The target is the NAD-dependent epimerase/dehydratase domain-containing protein from *Mycobacterium kansasii*.

Target sequence: MNRRAVVTGGAGFLGSHLVDALVLDSWQVVVVDDLSTGSPLNLTKHLGQTYFEMMVTNVCSDWTVAGPVDLILNFACAASPRST

Starting binder: SAAEDAEVERLLRLLRPRWENLGGVPTLIIDFEAKPEDIAGVSPRVAEMFAARVMEMIRRSEAENRAAQ

Modelled complex:
Amino acid sequence: MNRRAVVTGGAGFLGSHLVDALVLDSWQVVVVDDLSTGSPLNLTKHLGQTYFEMMVTNVCSDWTVAGPVDLILNFACAASPRST
Amino acid sequence: SAAEDAEVERLLRLLRPRWENLGGVPTLIIDFEAKPEDIAGVSPRVAEMFAARVMEMIRRSEAENRAAQ
Repeated sequence: MNRRAVVTGGAGFLGSHLVDALVLDSWQVVVVDDLSTGSPLNLTKHLGQTYFEMMVTNVCSDWTVAGPVDLILNFACAASPRST
Repeated sequence: SAAEDAEVERLLRLLRPRWENLGGVPTLIIDFEAKPEDIAGVSPRVAEMFAARVMEMIRRSEAENRAAQ
């Protein structure tokens, strides 16, 4: 039952509440955030837990996540980084 | 409260969460046109309520996928 979601912009105010809700519903969560407007303080309770990973990188770049991904929530990417 | 409900509806119209069929992974697009001032007055409770509405979209999609098996 280890559904796995990637949340871009998940360190933001609204995004972190979505991360919280996913965790409460037993999702594994990977946050991708460049922390330009987000803060790791919004995710403090999840840091270091086995269900949670945070990748600090450009949210609109070509990021990769190890293992299966069952859901992507694209919360922060306004640009089109996968195309030039 | 009614004010909080109205704020959640405003956020849903502003951010327009919607499904996309991208590369075989279900992708929920949340439109990021909002400026910090558009969100600055949003309380933690309203943010939690908005997250719950998005979470219901996700659970509904999962239930529909199960029914289609």

The structures and verdicts below all express a prediction model's view of the interface; none is a laboratory measurement.

## p.Thr27Met/p.Met55Tyr

The starting design serves as the first baseline. Its Thr27, on the second strand, rests against Ile72 of the target. Its Met55, on the second helix, covers the target's Ala21, Leu22 and Asp25. The first variant replaces both with larger side chains.

p.Thr27Met/p.Met55Tyr was evaluated for its effect on binding to the target, and the predicted call is neutral. The baseline is unchanged. Met27 extends its contact to Asn74, while Tyr55 keeps its three neighbors and adds hydrogen bonds to Asp25 and Trp27. Binder Phe50 also gains contact with Leu14. The contacts do not explain why these additions bring no predicted benefit.

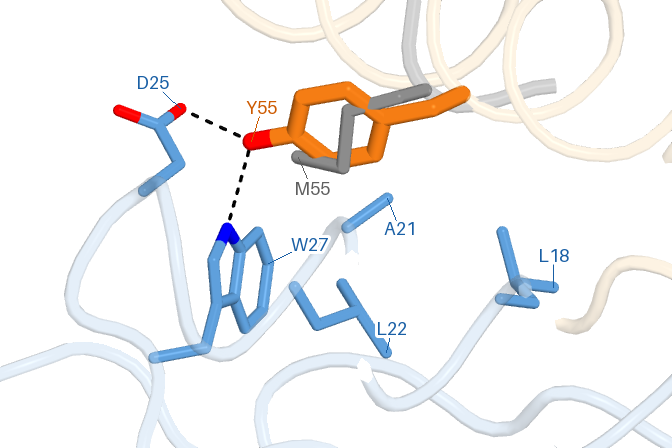
Close-up of p.Met55Tyr near target residues Leu18, Ala21, Leu22, Asp25 and Trp27, with the old side chain in gray, the new one in orange and the target in blue. Each close-up shows one of several predicted models, with close polar atoms joined by dashes; the text follows the consensus of the predictions, so the two can differ.

## p.Val25Pro/p.Ile39Leu/p.Glu48Asp

In the baseline, Val25 begins the second strand and lies against the target's Val69, Leu71 and Ile72. Ile39, in a loop, touches Leu14, and Glu48, on the second helix, has only marginal contact with His17. This variant changes all three.

Following p.Val25Pro/p.Ile39Leu/p.Glu48Asp, the complex with the target is predicted to be more stable, and the variant becomes the new baseline. Pro25 has no lasting contact and Leu39 only grazes Leu14, but Asp48 hydrogen-bonds to His17. The strand pairing also changes. The backbone of Leu28 now pairs with Asp70 rather than Asn74, Pro26 loses its backbone bond to Ile72, and the Thr27 side chain bonds to the backbone of Val69. Leu28 gains contact with Leu71 as Trp19 loses it. The rearranged pairing may account for the gain, but no single mutation can be credited.

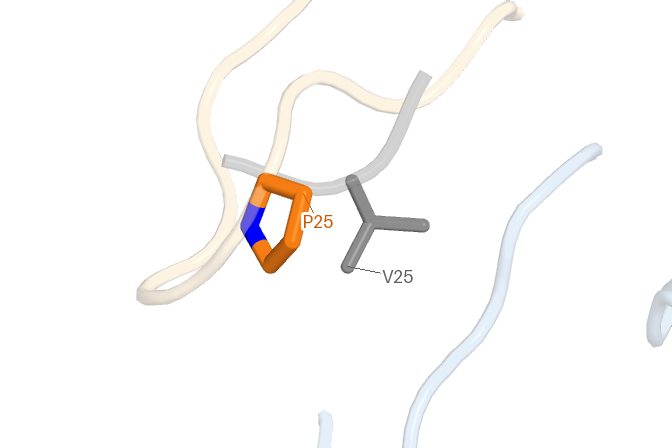
Close-up of p.Val25Pro, with the earlier binder laid onto the new pose; no target residue is close enough to be drawn.

## p.Leu22Ile/p.Asp48Glu

Leu22, on the first strand, sits at the edge of contact with Ile72 of the target. Asp48 holds its hydrogen bond to His17. This variant exchanges Leu22 for its isomer and returns position 48 to glutamate.

The p.Leu22Ile/p.Asp48Glu variant will presumably show predicted binding on par with the running best, so the baseline stays. Ile22 remains marginal. Glu48 gives up the hydrogen bond and only brushes His17. Both acids carry the same negative charge, which may be why the exchange appears to cost little.

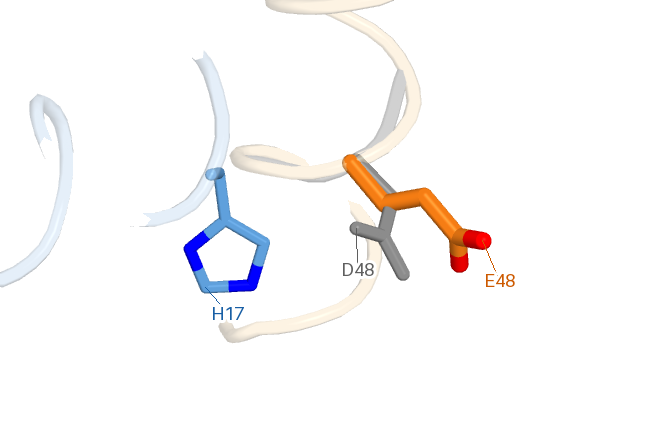
Close-up of p.Asp48Glu near target residue His17.

## p.Leu15Trp/p.Val42Met

Leu15, on the first strand, skims Phe75 of the target. Val42, in the loop before the second helix, rests against Phe13. Both are replaced by longer or bulkier hydrophobic residues.

p.Leu15Trp/p.Val42Met was evaluated for its effect on binding to the target, and the predicted call is strongly unfavorable. The baseline is kept. The verdict comes despite added contact: Trp15 reaches Leu73 and Phe75, and Met42 touches both Phe13 and Leu14. Tryptophan is far larger than leucine and may not fit at position 15, although the pair does not separate its effect from that of Met42.

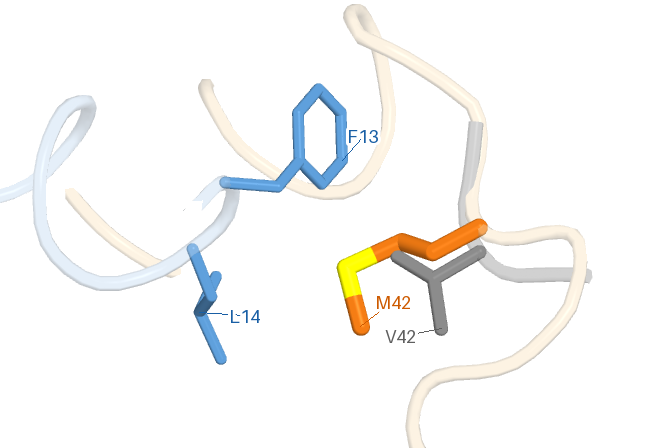
Close-up of p.Val42Met near target residues Phe13 and Leu14.

## p.Leu28Lys/p.Val42Phe

Leu28 lies in the middle of the second strand. Its backbone pairs with the target's Asp70 and Ile72, and its side chain covers Leu71. Val42 again faces Phe13. The variant introduces a positive charge at the first position and an aromatic ring at the second.

Following p.Leu28Lys/p.Val42Phe, the complex with the target is predicted to be less stable, and the baseline is retained. Lys28 preserves the backbone pairing and still touches Leu71, while Phe42 contacts Phe13 and Leu14. A charged side chain is a poorer partner than leucine for the greasy Leu71, which may explain part of the loss; Phe42 could also contribute.

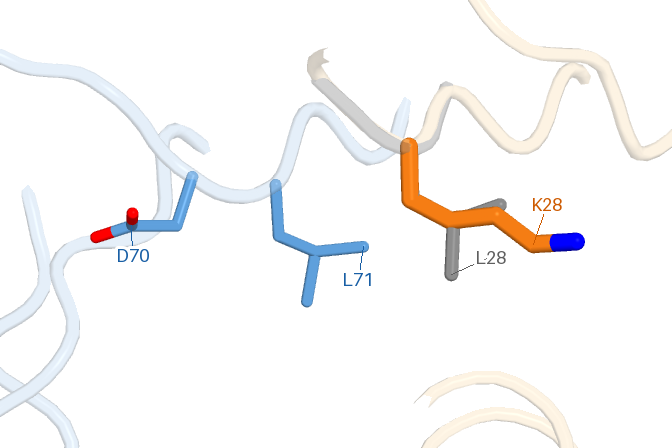
Close-up of p.Leu28Lys near target residues Asp70 and Leu71.

## p.Leu15Val/p.Arg59Leu

Leu15 makes its slight contact with Phe75. Arg59, toward the end of the second helix, forms a salt bridge with Asp25 of the target. This variant shortens the first side chain and removes the charge from the second.

The p.Leu15Val/p.Arg59Leu variant will presumably show predicted binding on par with the running best, and the baseline does not change. Val15 has no lasting contact with the target, and Leu59 merely grazes Asp25. The lost charge pair therefore seems to matter little here, unless Val15 offers a compensation that the contacts do not show.

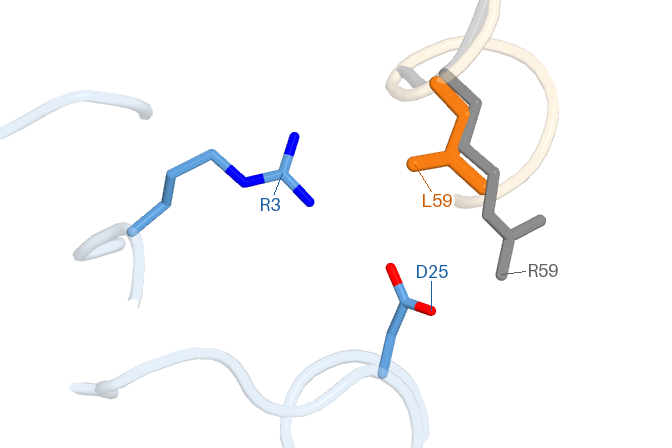
Close-up of p.Arg59Leu near target residues Arg3 and Asp25.

## p.Phe32Asp/p.Ala47Gln

Phe32 closes the second strand, with its ring against the target's Leu14 and Phe75 and its backbone bonded to Asn74. Ala47, on the second helix, sits against Phe13 and His17. Both receive polar replacements, one of them charged.

p.Phe32Asp/p.Ala47Gln was evaluated for its effect on binding to the target, and the predicted call is unfavorable. The baseline is kept. Asp32 has only glancing contact with Phe75, Ala76, Ala78 and Ser80. Gln47 gains Leu14 and a hydrogen bond to His17, yet the whole pose shifts: Thr27 loses its bond to Val69, and Leu28 loses both Asp70 and Leu71. Placing a negative charge where an aromatic ring met hydrophobic residues is a likely cause, though Gln47 cannot be excluded.

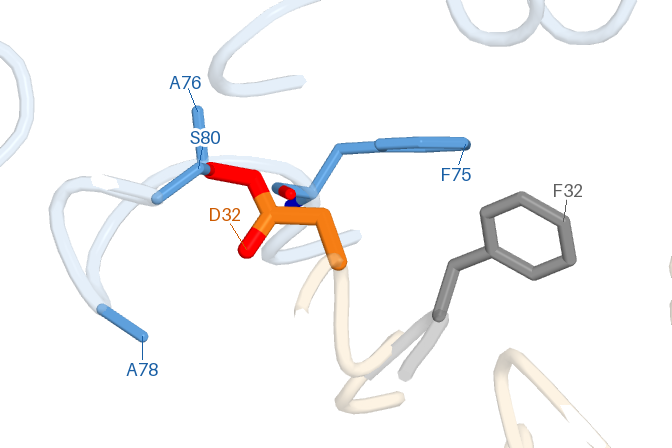
Close-up of p.Phe32Asp, with the earlier binder laid onto the new pose, near target residues Phe75, Ala76, Ala78 and Ser80.

## p.Phe32Tyr/p.Ser43Glu/p.Ala51Met

Phe32 holds Leu14 and Phe75 as before. Ser43, in the loop, just reaches Phe13 of the target, and Ala51, on the second helix, rests against His17 and Leu18. The variant adds a hydroxyl group, a negative charge and a long hydrophobic chain, respectively.

Following p.Phe32Tyr/p.Ser43Glu/p.Ala51Met, the complex with the target is predicted to be less stable, and the baseline stands. Tyr32 reproduces the contacts of Phe32, and Glu43 stays marginal. Met51 adds Leu14, but contacts disappear elsewhere: Leu28 with Asp70, Phe50 with Phe75, and Val54 with Leu18. The greater size of methionine may disturb the close approach of the helix, but three mutations leave the cause open.

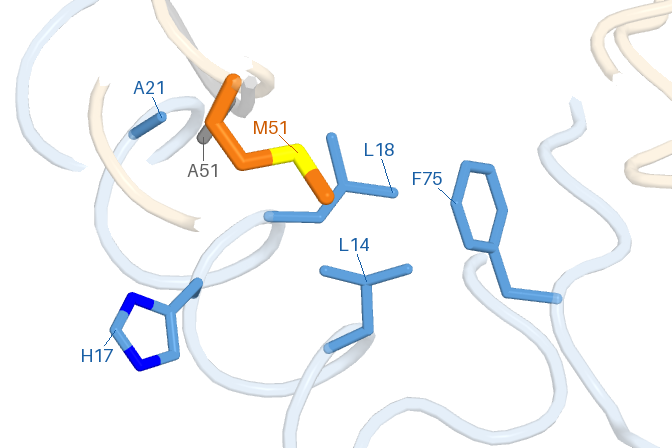
Close-up of p.Ala51Met near target residues Leu14, His17, Leu18, Ala21 and Phe75.

## p.Leu15Phe/p.Ser43Glu

Leu15 and Ser43 both have slight contacts in the baseline, with Phe75 and Phe13 of the target respectively. This variant places an aromatic ring at position 15 and a glutamate at position 43.

The p.Leu15Phe/p.Ser43Glu variant is predicted to show much weaker binding than the running best, which remains the baseline. Phe15 settles firmly against Phe75, and Glu43 touches Phe13 as lightly as serine did. Greater contact at position 15 again fails to help. The ring may simply be too large for its surroundings, but the new charge at position 43 could share the blame.

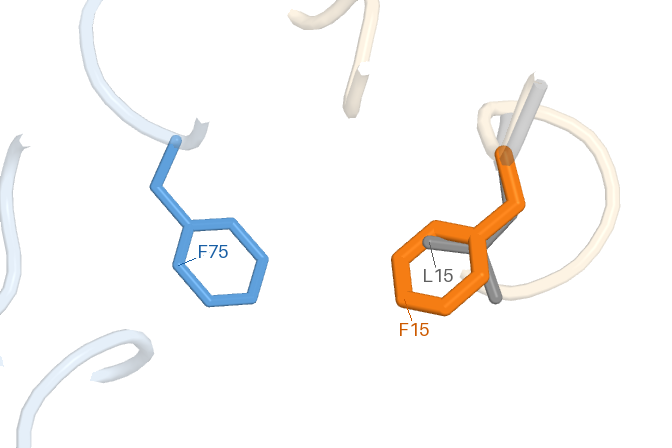
Close-up of p.Leu15Phe near target residue Phe75.

## p.Phe50Tyr/p.Met55Ile

Phe50, on the second helix, contacts the target's Leu14 and Phe75. Further along the same helix, Met55 covers Ala21, Leu22 and Asp25. The variant adds a hydroxyl group to the ring and exchanges methionine for a branched aliphatic residue.

p.Phe50Tyr/p.Met55Ile was evaluated for its effect on binding to the target, and the predicted call is neutral. The baseline is unchanged. Tyr50 and Ile55 keep every contact of the residues they replace. This is consistent with their chemistry: tyrosine retains the aromatic ring, and isoleucine remains hydrophobic.

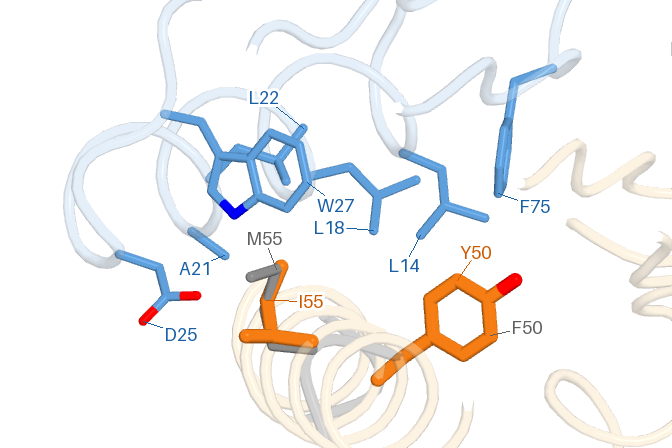
Close-up of p.Phe50Tyr and p.Met55Ile near target residues Leu14, Leu18, Ala21, Leu22, Asp25, Trp27 and Phe75.

## p.Ile30Ala/p.Ala47Glu/p.Arg59Lys

Ile30, on the second strand, pairs through its backbone with Ile72 and Asn74 of the target, and its side chain covers Leu73. Ala47 lies against Phe13 and His17, and Arg59 is paired with Asp25. All three are changed together.

Following p.Ile30Ala/p.Ala47Glu/p.Arg59Lys, the complex with the target is predicted to be less stable, so the baseline is retained. Ala30 keeps the backbone bonds but loses Leu73. Glu47 gains Leu14 and a hydrogen bond to His17, and Lys59 preserves the salt bridge. Phe32 gains Ala78, whereas Val42 and Pro44 both lose Phe13. The smaller hydrophobic surface at position 30 is a plausible reason, but Glu47 may also weigh against the variant.

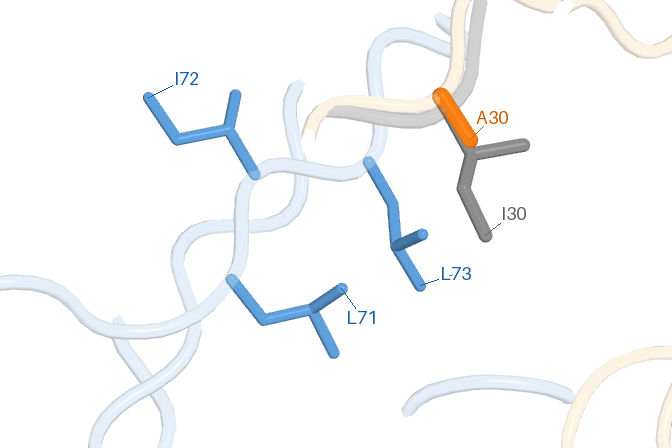
Close-up of p.Ile30Ala near target residues Leu71, Ile72 and Leu73.

## p.Arg13Ser/p.Pro25Val/p.Pro44Thr

Arg13, on the first helix, has no lasting contact with the target, and neither does Pro25. Pro44, at the start of the second helix, touches Phe13. The variant makes position 13 uncharged, restores the original valine at position 25 and places a small polar residue at position 44.

The p.Arg13Ser/p.Pro25Val/p.Pro44Thr variant is predicted to show stronger binding than the running best, and it becomes the new baseline with all three mutations. Ser13 still lies away from the target. Val25 now rests against Pro68, while Thr44 makes only slight contact with Phe13 and His17. The hydrophobic contact with Pro68 may help, but the contribution of each mutation is unresolved.

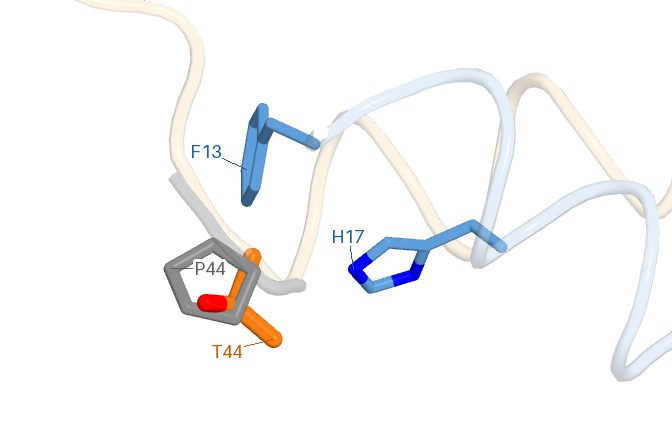
Close-up of p.Pro44Thr near target residues Phe13 and His17.

## p.Pro36Val/p.Val42Asp/p.Ala47Ser

Pro36, in a loop, grazes Ala79 of the target. Val42 sits against Phe13, and Ala47 against Phe13 and His17. The variant introduces an aliphatic residue, a negative charge and a hydroxyl group in turn.

p.Pro36Val/p.Val42Asp/p.Ala47Ser was evaluated for its effect on binding to the target, and the predicted call is unfavorable. The baseline stays in place. Val36 gains Leu14 and Thr44 gains firmer contact with His17, but Asp42 scarcely meets Phe13 and Ser47 loses it. Leu15 also loses Phe75, and Val25 loses Pro68. A charged residue suits the aromatic Phe13 less well than valine, which probably contributes.

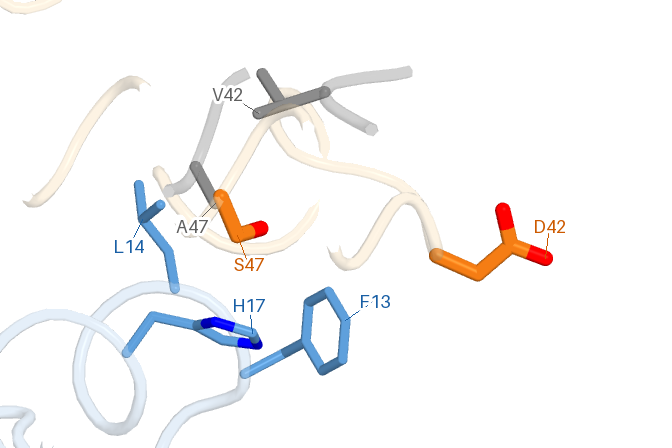
Close-up of p.Val42Asp and p.Ala47Ser near target residues Phe13, Leu14 and His17.

## p.Leu39Thr/p.Ile58Trp/p.Arg59Lys

Leu39 makes slight loop contact with Leu14 of the target. On the second helix, Ile58 rests against Leu71 and Arg59 forms its salt bridge with Asp25. The variant changes all three, with the largest increase in size at position 58.

Following p.Leu39Thr/p.Ile58Trp/p.Arg59Lys, the complex with the target is predicted to be equally stable, and the baseline remains. Thr39 is as marginal as leucine. Trp58 spreads over Arg3, Trp27 and Leu71, whereas Lys59 loses the salt bridge. Ile30 gains Leu71, Met55 gains Trp27, and Thr27 loses Asp70. The wider aromatic contact may be offset by the losses, although this remains an inference.

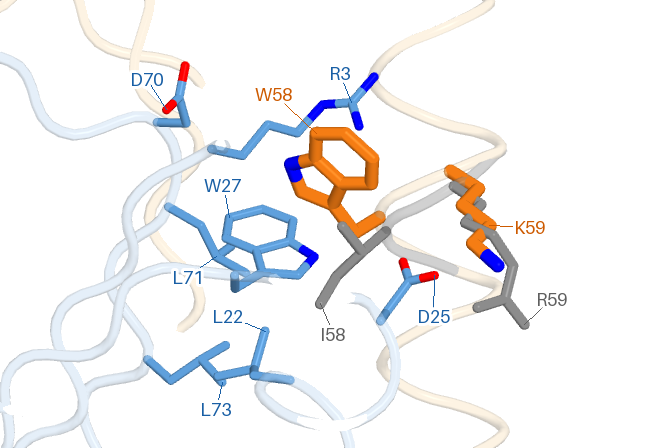
Close-up of p.Ile58Trp and p.Arg59Lys near target residues Arg3, Leu22, Asp25, Trp27, Asp70, Leu71 and Leu73.

## p.Ala3Arg/p.Pro26Asp

The binder's Ala3, on the first helix, has no lasting contact with the target. Pro26, on the second strand, brushes Val69 and Asp70. Both mutations introduce charge, positive at position 3 and negative at position 26.

The p.Ala3Arg/p.Pro26Asp variant is predicted to show stronger binding than the running best, and both mutations pass into the new baseline. The interface offers little explanation. The new Arg3 of the binder stays clear of the target, Asp26 only grazes Asp70, and Val25 loses its firm contact with Pro68. Since Asp26 and Asp70 carry like charges, direct attraction between them is not the reason.

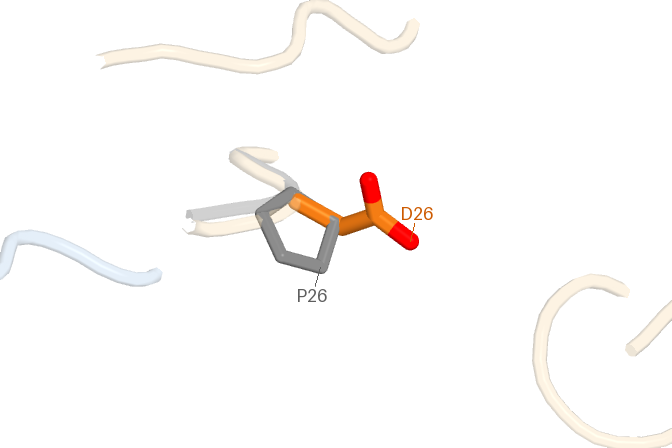
Close-up of p.Pro26Asp; no target residue is close enough to be drawn.

## p.Asp26Glu/p.Ile30Leu/p.Glu62Thr

Asp26 lies at the margin near Asp70 of the target. Ile30 covers Leu73 while its backbone pairs with Ile72 and Asn74. Glu62, late in the second helix, forms a salt bridge with the target's Arg3 and rests against Trp27. The first two mutations are conservative; the third removes a charge and shortens the side chain.

p.Asp26Glu/p.Ile30Leu/p.Glu62Thr was evaluated for its effect on binding to the target, and the predicted call is unfavorable. The baseline is kept. Glu26 and Leu30 reproduce the earlier contacts, but Thr62 has no lasting contact at all. The shorter threonine, which leaves Trp27 uncovered, is the most visible candidate, though not an isolated one.

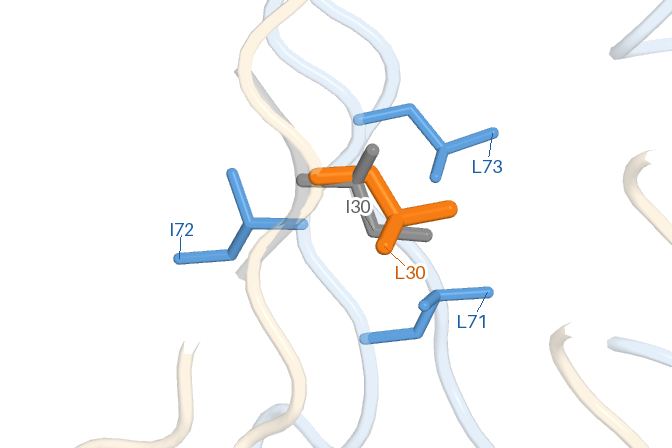
Close-up of p.Ile30Leu near target residues Leu71, Ile72 and Leu73.

## p.Val25Arg/p.Thr44Glu/p.Asp48Glu

Val25 now has only slight contact with Pro68, Val69 and Asp70 of the target. Thr44 is similarly marginal beside Phe13 and His17, and Asp48 is hydrogen-bonded to His17. The variant gives all three positions long, charged side chains.

Following p.Val25Arg/p.Thr44Glu/p.Asp48Glu, the complex with the target is predicted to be equally stable, and the baseline does not change. Arg25 rests against Pro68 and forms a salt bridge with Asp70, as their opposite charges allow. Glu44 contacts Phe13 and hydrogen-bonds to His17, while Glu48 loses its own bond to that histidine. The gains and the loss may roughly cancel.

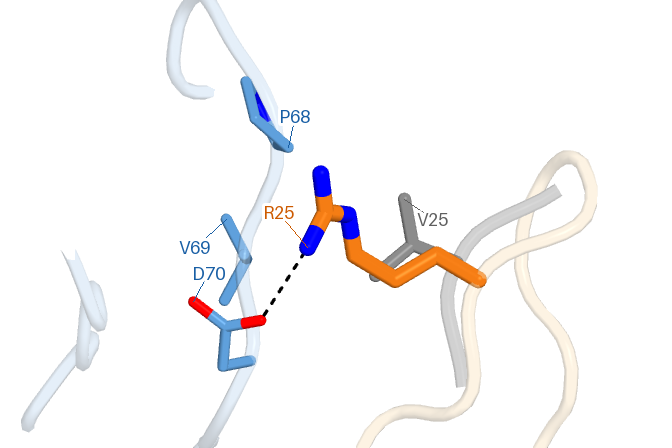
Close-up of p.Val25Arg near target residues Pro68, Val69 and Asp70.

## p.Phe32Met/p.Val42Ile/p.Glu62Arg

Phe32 still holds Leu14 and Phe75 of the target, with its backbone on Asn74. Val42 faces Phe13, and Glu62 engages Arg3 and Trp27. The variant keeps the first two positions hydrophobic and reverses the charge at the third.

The p.Phe32Met/p.Val42Ile/p.Glu62Arg variant will presumably show predicted binding on par with the running best, so the baseline stands. Met32 and Ile42 keep the contacts of their predecessors, and Phe50 gains Leu18. Arg62 stays against Trp27 but now lies near the like charge of Arg3. Preserved hydrophobic contact may compensate for that unfavorable pairing.

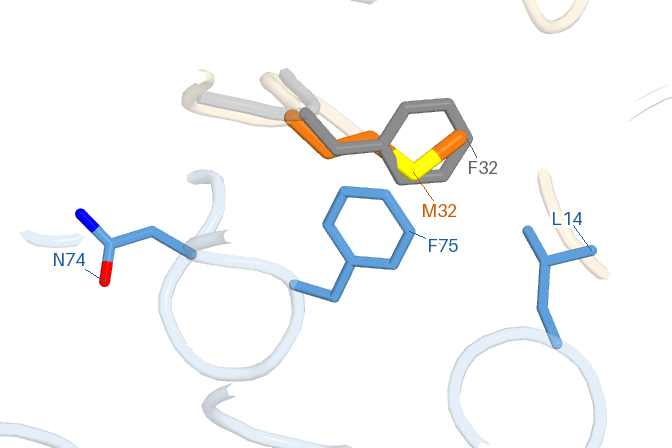
Close-up of p.Phe32Met near target residues Leu14, Asn74 and Phe75.

## The final design

The last baseline is the overall best, and it is predicted to bind far better than the starting design. It differs by p.Ala3Arg, p.Arg13Ser, p.Pro26Asp, p.Ile39Leu, p.Pro44Thr and p.Glu48Asp; position 25 is valine once more.

Final binder: SAREDAEVERLLSLLRPRWENLGGVDTLIIDFEAKPEDLAGVSTRVADMFAARVMEMIRRSEAENRAAQ

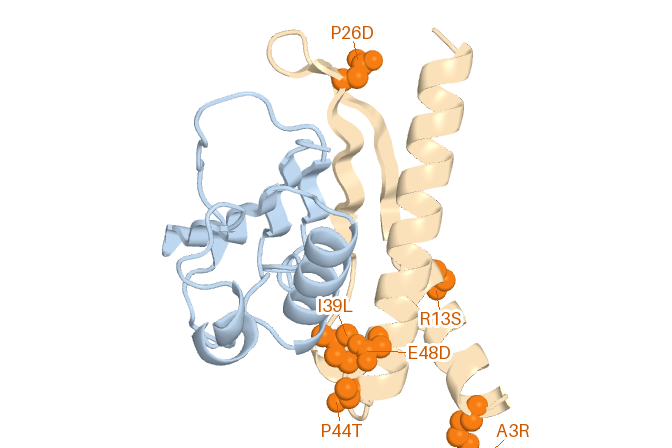
The whole final complex, with the target in pale blue, the binder in pale orange and the side chains that differ from the start shown as orange spheres.

## What this target wants from a binder

The predictions favor a binder strand that pairs with the target strand around Asp70 to Asn74. Within it, Leu28 and Ile30 supply hydrophobic side chains for Leu71 and Leu73. Lysine at position 28 and alanine at position 30 both occur in variants predicted to be weaker, though never alone. Position 32 needs a hydrophobic residue against Leu14 and Phe75: methionine appears to serve as well as phenylalanine, while aspartate accompanies a predicted loss.

The second helix covers the target's helical face from Phe13 to Asp25. Small alanines at positions 47 and 51 are the safer choice, since every larger or more polar replacement there belongs to a variant predicted to be weaker, always with other mutations. Position 50 accepts phenylalanine or tyrosine, and position 55 accepts methionine, isoleucine or tyrosine. At position 42, valine or isoleucine suits Phe13; aspartate, methionine and phenylalanine all appear in losing combinations.

Leu15 calls for restraint. Valine is tolerated, but both aromatic replacements coincide with large predicted losses despite closer contact with Phe75. More contact is not, in itself, a better interface.

The charged contacts seem more negotiable. Aspartate and glutamate look interchangeable at position 48. The salt bridge from Arg59 to Asp25 can be lost without an evident penalty, and at position 62 a side chain long enough to cover Trp27 may matter more than its charge. Finally, positions 3, 13 and 26 change in variants predicted to improve, with little or no contact with the target, so residues outside the interface deserve attention even where their effect cannot be explained.